Designing a nanobody against a DUF7344 protein

How can a small protein hold a surface that mixes oily side chains, charges of both signs and exposed loop backbone? Nonpolar groups gain from leaving water, while polar groups lose unless they find new partners. This is the problem posed by a largely helical site on a DUF7344 domain-containing protein from unclassified Halobacteriales.

Target sequence: MVDSPGDSEPDEIANAVFRALSNTERRYVLYYLRARRAVDVDELATVVAGWLGARESDQGIVDPEDRKRVRIRLYHDHLPRLADEGFVRYDRERVEVELEPVPETLDTVLDLSLQHERDATVGYDPGPNAGR

Starting nanobody: EVQLVESGGGTVQPGGSLRLSCEVSGTVSRFFLMGWDRQAPGKQRELVATIFIKGVILYADSVKGRFAISRDKDKNTVYLEMNNLKPEDTAVYYCDVFAFPLDSSSAKHSWGQGTQVTVSS

Folding the sequences together gives this model.
């Protein structure tokens, strides 16, 4: 008999993945961290606010108030949740976040999820250089 | 596969201006974001400006009002106009692209070799 725990590791990993990815802003956090590995929270809030803005409008500069609201949610909600799941390391004193080594399941679901986000902002766009 | 060719760096006096260019070639025709980072000696790389495919723009607070990012849709090129430059703007500036390749479900983050900007009197 293997000495593995009674609970299936795949079931617990899947549950953790879906808990983490059940929110749009947490998905954006993870998409960006996969590319950058480690960032400060102000940079992360800026990028997440921009991606949220890109879903809802065609142009504009990110409103400082929107960025501020995102930063509050990252600091008090999203980053603690991702850290509790073991997906990020969150340094509250330095206000920095780093992606932890993540299970393959998370990578797979993020790839699929990002395809759908791409289509919401890119797939219905006739192309980045489409004329008017 | 994706190539990023940066140009426009150089040395200027405080208060001067520079225009950085980044031409993106290859199969990156569906961008999620394009932009500029910078890294000063002894400091961490920081975001400077980002433009999303629909035209939403982000600036770091330290450059807002002085720098302007823009995109030439026909040439697949992103620009950074830097005005009223200060010694603290001295850094290597990197163009970056976060995009979906046409034949892949995975987003790819690519950046160039960087171009030096030096602001000194």
């Amino acid at each position: 008999m293997v000495d593995s725990p009674g609970d299936s590791e795949p079931d617990e990993i899947a549950n953790a993945v879906f808990r983490a990815l059940s929110n749009t802003e947490r998905r954006y956090v993870l998409y960006y961290l996969r590319a950058r590995r480690a960032v400060d929270v102000d940079e992360l809030a800026t990028v997440v606010a921009g991606w949220l803005g890109a879903r809802e409008s065609d142009q504009g500069i990110v409103d400082p108030e929107d960025r501020k609201r995102v930063r509050i949610r990252l600091y008090h909600d999203h980053l603690p949740r991702l850290a509790d799941e073991g997906f990020v390391r969150y340094d509250r004193e330095r206000v920095e976040v780093e992606l932890e080594p993540v299970p393959e399941t998370l990578d797979t679901v993020l790839d699929l999820s990002l395809q759908h986000e791409r289509d919401a902002t890119v797939g219905y766009d006739p192309g980045p250089n489409a004329g008017r | 596969e994706v190539q990023l060719v940066e140009s426009g760096g150089g040395t200027v006096q405080p208060g001067g201006s520079l225009r950085l260019s980044c031409e993106v070639s290859g199969t990156v025709s569906r961008f999620f974001l394009m932009g500029w980072d910078r890294q000063a000696p002894g400091k961490q790389r920081e975001l400077v400006a980002t433009i999303f495919i629909k035209g939403v723009i982000l600036y770091a607070d330290s450059v807002k009002g002085r720098f302007a990012i823009s995109r030439d849709k026909d040439k697949n090129t992103v620009y950074l106009e830097m005005n009223n430059l200060k010694p603290e703007d001295t850094a290597v500036y990197y163009c970056d692209v976060f995009a979906f390749p046409l034949d892949s479900s995975s987003a790819k983050h690519s950046w160039g070799q960087g171009t030096q900007v030096t602001v000194s009197s």

Every structure and binding verdict here comes from computation, not measurement. Numbering runs sequentially along each chain, with no antibody scheme. Each mutant is made from, and compared with, the best design so far, the incumbent. The first incumbent cannot be placed reliably on the target.

Problem. What happens when all three binding loops, the CDRs, are altered by F32L+F52P+I57M+F100M?

Solution. Predicted binding is reduced. Three aromatic rings disappear, which may cost useful nonpolar surface, but neither design has a dependable pose to confirm this.

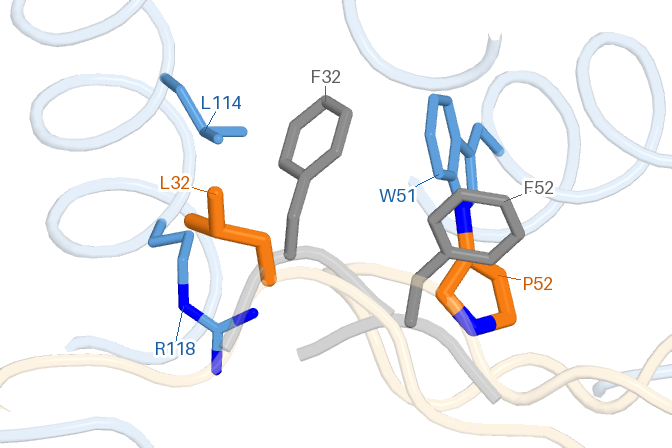
F52P and F32L near target W51, L114 and R118, with the old binder laid onto the new pose, old side chains gray, new ones orange and target residues blue. Only one of the repeated predictions is pictured each time, with dashes for its possible hydrogen bonds; the text counts only contacts that most of the models share.

Problem. What does R30Q+F31G do, removing a charge and a ring from CDR1?

Solution. Predicted binding is essentially unchanged, and the starting design stays. Placement remains too uncertain to say what either residue touches.

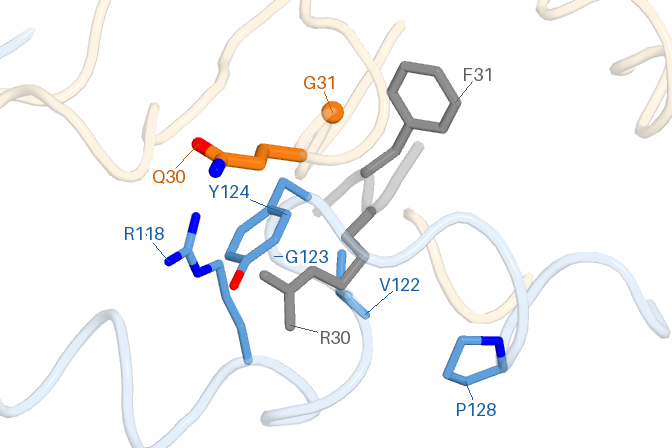
R30Q and F31G near target R118, V122 and Y124.

Problem. How does L33P+F52Y+S105T fare, with one change in each CDR?

Solution. It is predicted to bind worse and is dropped. Proline might distort the end of CDR1, though there are no trustworthy contacts to consult.

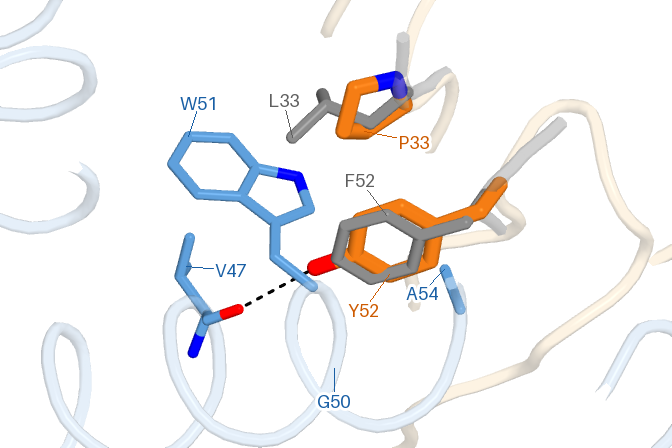
F52Y and L33P beside target V47, G50, W51 and A54.

Problem. Does the negative charge that S105D adds to CDR3 matter?

Solution. The modelled interaction stays about level. The binder still has no settled position, and its S105 is retained.

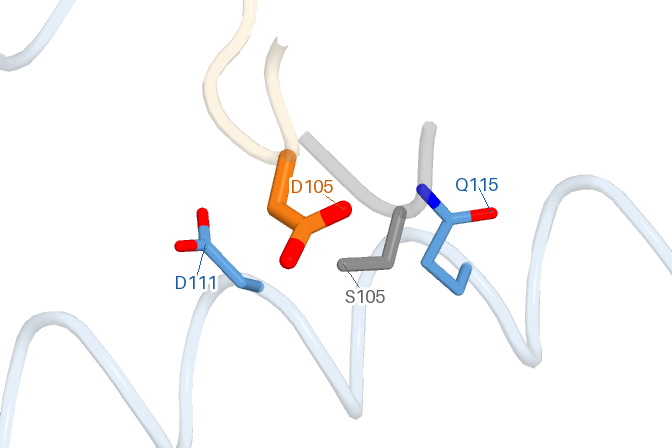
S105D with target D111 and Q115.

Problem. What comes of enlarging side chains across the CDRs with F32Y+G55F+S105L+A107Y?

Solution. The modelled interaction gets weaker, so none is kept. The added bulk yields no credible pose, leaving the cause unknown.

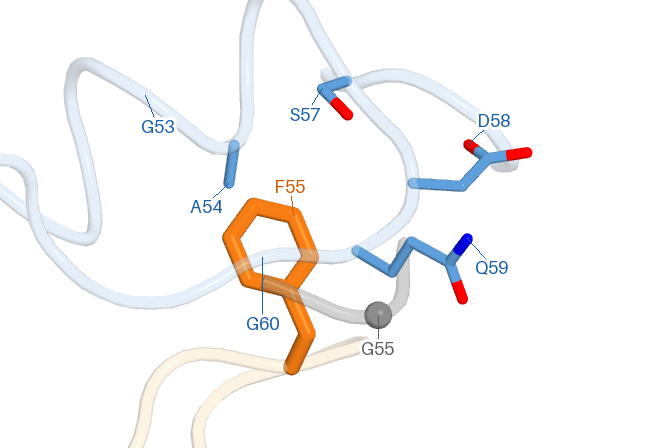
G55F near target G53, A54, Q59 and G60.

Problem. Suppose only CDR2 is remodelled, by F52S+V56Y+I57R. What follows?

Solution. This is predicted to weaken binding. Every mutant replacing binder F52 has lost ground, which hints that phenylalanine matters there, but each carries other changes and none docks convincingly.

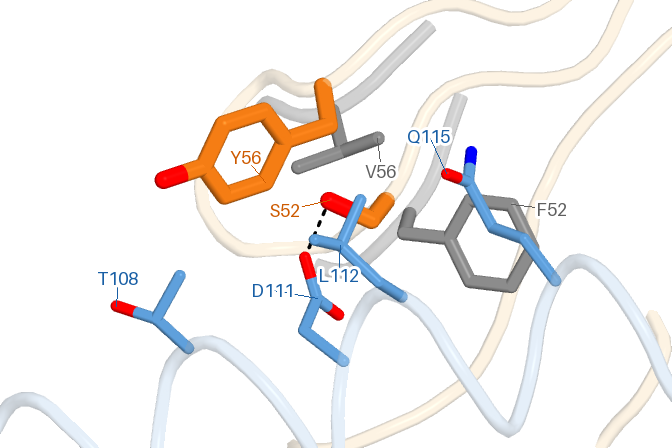
V56Y and F52S near target T108, D111, L112 and Q115, with the old binder laid onto the new pose.

Problem. What about D96W+S106F, which adds two aromatic residues to CDR3?

Solution. Predicted binding falls, and the starting design remains the incumbent. With placement unresolved, contacts offer no explanation.

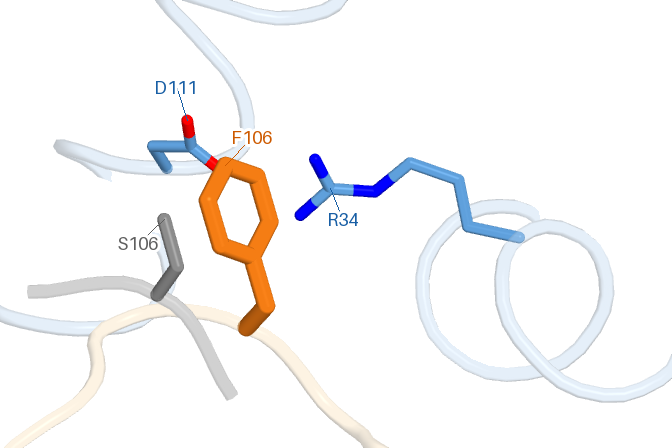
S106F with target R34 and D111.

Problem. How does the binder respond to L58F+A107L, larger nonpolar residues in CDR2 and CDR3?

Solution. Predicted binding is improved, and this mutant becomes the incumbent. A reliable pose emerges, with binder F58 against target T46, V62 and R67, and binder L107 against target A35. The extra nonpolar surface plausibly helps seat both loops, although neither change can be credited alone.

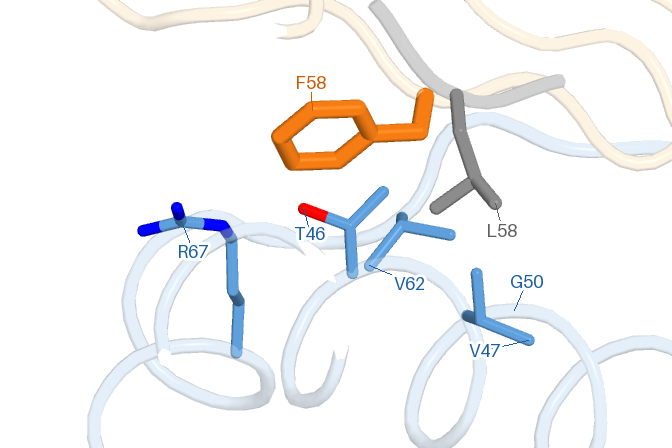
L58F among target T46, V62 and R67.

Problem. What is the effect of R30S, which puts a short, neutral residue in CDR1?

Solution. The modelled interaction gets stronger, and the change is carried forward. Binder R30 forms a salt bridge with target D119 but also lies near the positive target R118. Serine only grazes target R118 and D125, so relief from repulsion or crowding may outweigh the lost bridge. The earlier glutamine also removes this charge, but in a binder with no settled pose to improve.

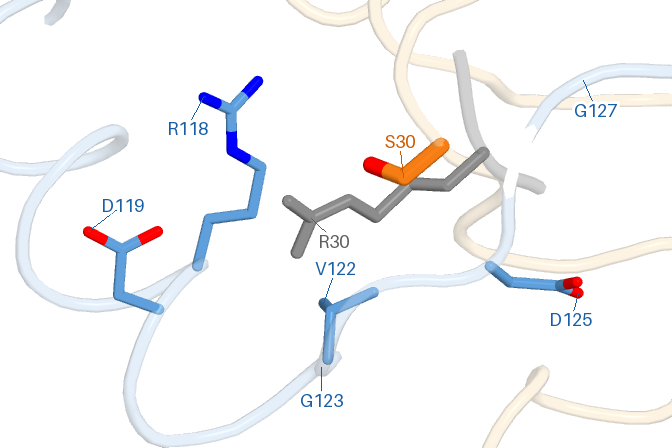
R30S near target R118, D119 and D125.

Problem. Where does G26S+F58N lead, adding a hydroxyl to CDR1 and trading a CDR2 ring for an amide?

Solution. Predicted binding hardly moves, so the incumbent stays. Binder N58 keeps the ring's contact with target T46, touches V62, and hydrogen-bonds to the T46 backbone and to R67. Binder D61 also gains a salt bridge to target R67, while binder position 26 loses a faint contact with target P128. Polar bonds may compensate for the missing ring.

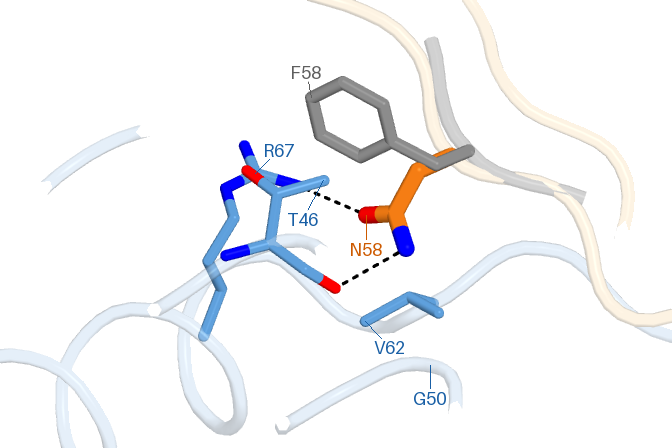
F58N with target T46, V62 and R67.

Problem. Proline restricts the backbone, so what does I53P do in CDR2?

Solution. It is predicted to strengthen binding and joins the incumbent. Whereas binder I53 rests against the charged target D125, P53 nestles against target A54, T121 and V122, more natural company for a hydrocarbon ring. Binder F32 gains a backbone hydrogen bond to target W51 and contact with L114, although the salt bridge from binder D37 to target R36 is lost. The proline appears to reseat the loops.

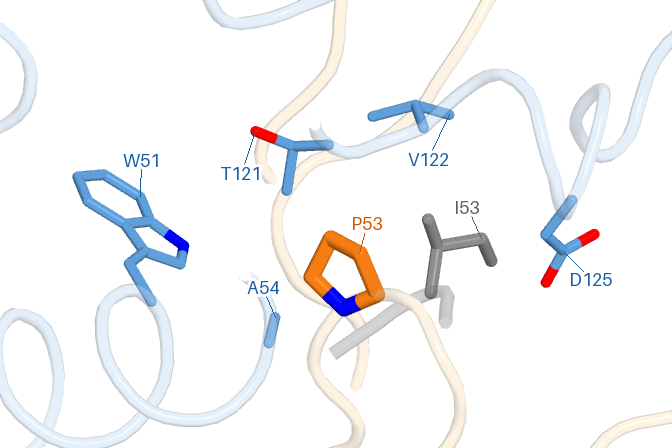
I53P near target A54, T121, V122 and D125.

Problem. How does CDR1 take an added charge and hydroxyl, S29R+F31Y?

Solution. The mutant is predicted to bind about as well and is set aside. Binder S29 hydrogen-bonds to target R118, whereas R29 brings a like charge near it. Either ring at binder position 31 lies against target D125. A new backbone hydrogen bond between binder K54 and target Q59 may offset any repulsion.

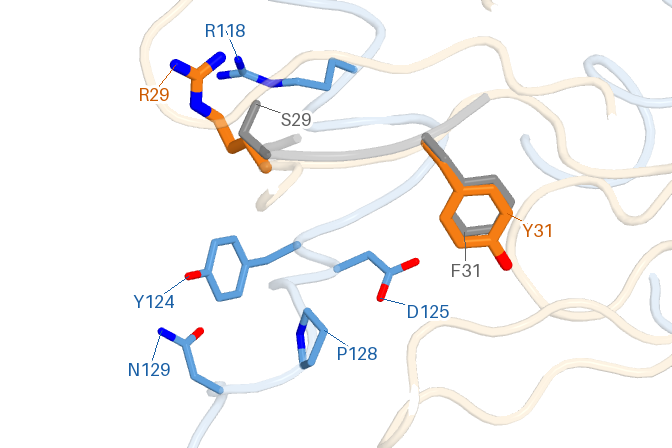
S29R and F31Y beside target R118, Y124 and D125.

Problem. What if F58I replaces a flat CDR2 ring with a branched chain?

Solution. Predicted binding is reduced, and F58 stays. Isoleucine keeps the contacts with target T46, V62 and R67 and even adds A49 and G50. Yet binder F32 loses its hydrogen bond to target W51 and its contacts with L114 and V122. A closer local fit seems to come at the expense of CDR1.

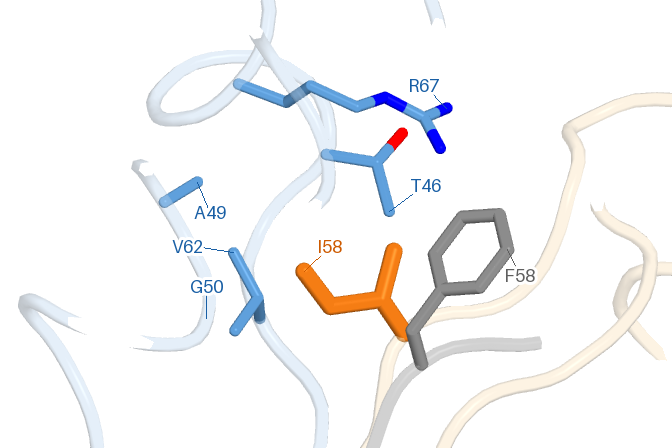
F58I among target T46, A49, G50, V62 and R67.

Problem. What do three polar rings in CDR2, G55H+I57Y+F58H, bring?

Solution. The modelled interaction is much the same, and the incumbent holds. Binder H55 turns glycine's glancing contacts into packing with target Q59 and a backbone hydrogen bond with G60, but binder H58 lacks the contact with target R67. Binder Y57, like isoleucine, pairs its backbone with those of target G60 and V62. Gains and losses may cancel, even with new salt bridges from binder D37 and D96 to target R36.

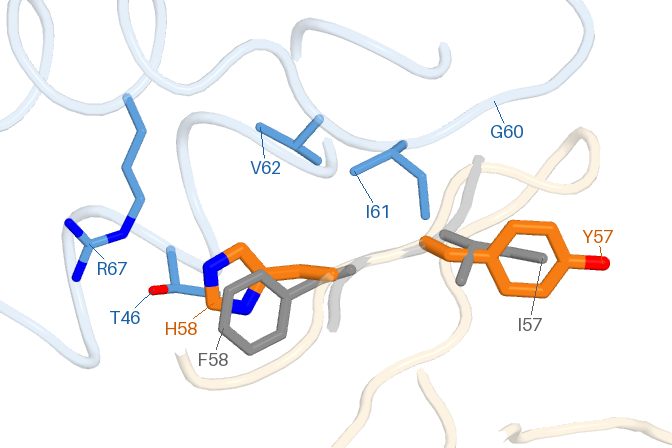
I57Y and F58H near target T46, G60, I61 and V62.

Problem. How does F31Y+I57L+F100L+H109F, spanning all three CDRs, compare?

Solution. It is predicted to bind better and takes over as incumbent. Binder F109 keeps histidine's contacts with target Y32 and R36 and adds A35, a suitable neighbor for a nonpolar ring. The other positions give something up. Binder Y31 only brushes target D125 and its neighbors, binder L57 keeps its backbone bonds but leaves target I61, and binder L100 touches target R118 but no longer L114. These contacts do not clearly explain the gain.

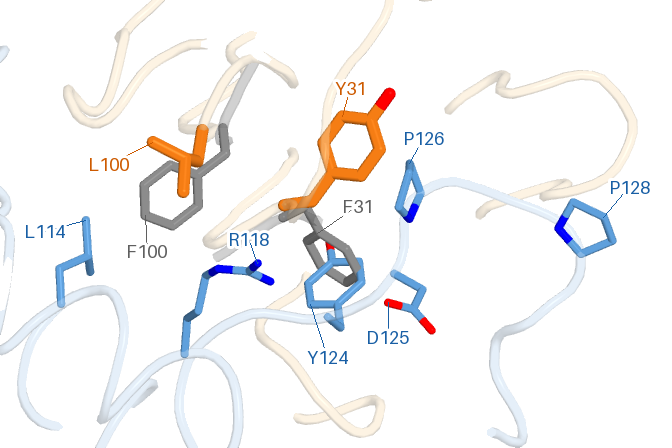
F31Y and F100L with target L114, R118, D125 and P126.

Problem. What results from S29R+F98V+L100E, with a positive charge in CDR1 and both a smaller residue and a negative charge in CDR3?

Solution. Predicted binding improves, and all three changes are kept. Where leucine merely touches target R118, binder E100 forms a salt bridge with it and also reaches target L114. Binder R29 presses against that same arginine despite their like charges, where serine only skims it. Binder V98 keeps target Y32 but gives up A35 and W51, while binder L107 now reaches target W51 and binder S105 hydrogen-bonds to target Q115. The salt bridge is an appealing explanation, but no mutant isolates it.

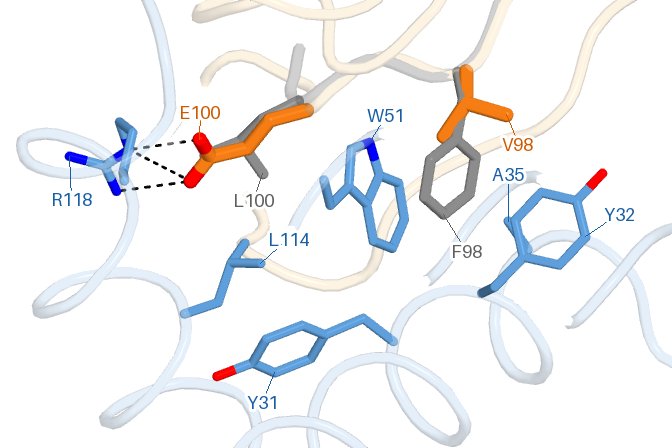
F98V and L100E near target Y32, A35, W51, L114 and R118.

Problem. What happens when L33A+I51S+L57S+F58E makes hydrophobic residues in CDR1 and CDR2 smaller or polar?

Solution. The modelled interaction gets far weaker, and the mutant, which no longer docks reliably, is discarded. In the incumbent, binder L33 touches target V47, binder F58 touches target T46, and binder L57 pairs with the target backbone. Binder I51 has no lasting target contact and may support the fold. Removing so much nonpolar material probably undermines both packing and loop shape.

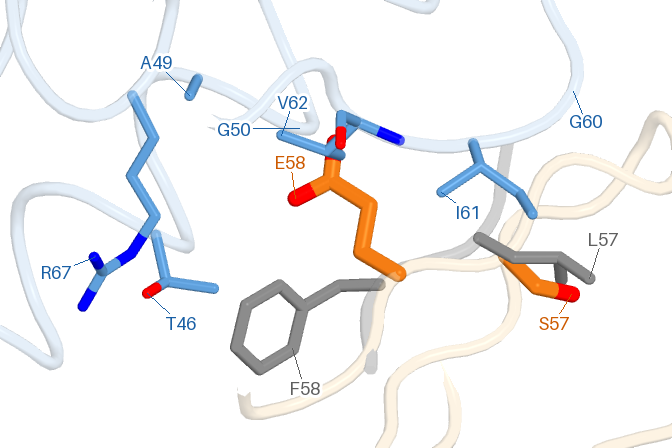
F58E and L57S near target T46, G60, V62 and R67, with the mutant laid onto the incumbent's pose.

The best design overall carries S29R+R30S+F31Y+I53P+I57L+L58F+F98V+F100E+A107L+H109F and is predicted to bind far better than the start.

Final sequence: EVQLVESGGGTVQPGGSLRLSCEVSGTVRSYFLMGWDRQAPGKQRELVATIFPKGVLFYADSVKGRFAISRDKDKNTVYLEMNNLKPEDTAVYYCDVVAEPLDSSSLKFSWGQGTQVTVSS

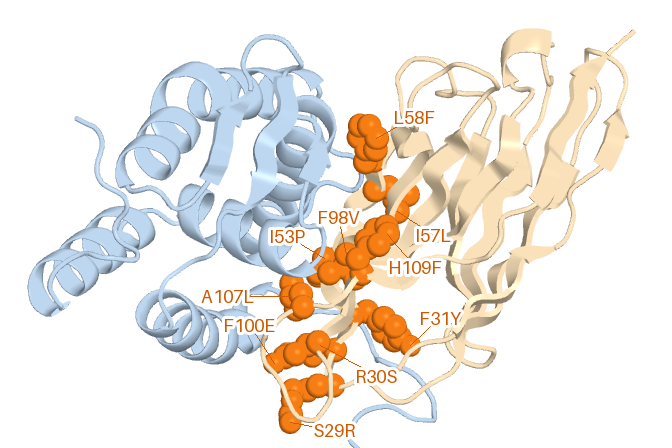
The whole final complex, with the target pale blue, the binder pale orange and side chains that differ from the start as orange spheres.

What, then, does this target want? The predictions favor a nonpolar center: aromatic binder F32 and F52 against target W51, binder L33 on target V47, and compact binder P53 beside target A54 and V122. Binder position 57 supplies backbone hydrogen bonds to target G60 and V62, whether it holds isoleucine, leucine or tyrosine. At binder position 58, beside target T46, phenylalanine is favored over isoleucine, while asparagine and histidine, which also end in flat groups, appear tolerated alongside other changes.

In CDR3, the predictions favor hydrophobic binder L107 near target W51 and L114, aromatic binder F109 near target A35 and R36, and acidic binder E100 facing target R118, though each arrives in company. The binder's framework adds a salt bridge from R45 to target E43. The predictions argue against arginine at binder position 30, against stripping several hydrophobic side chains from CDR1 and CDR2 together, and against local gains that pull binder F32 from its seat.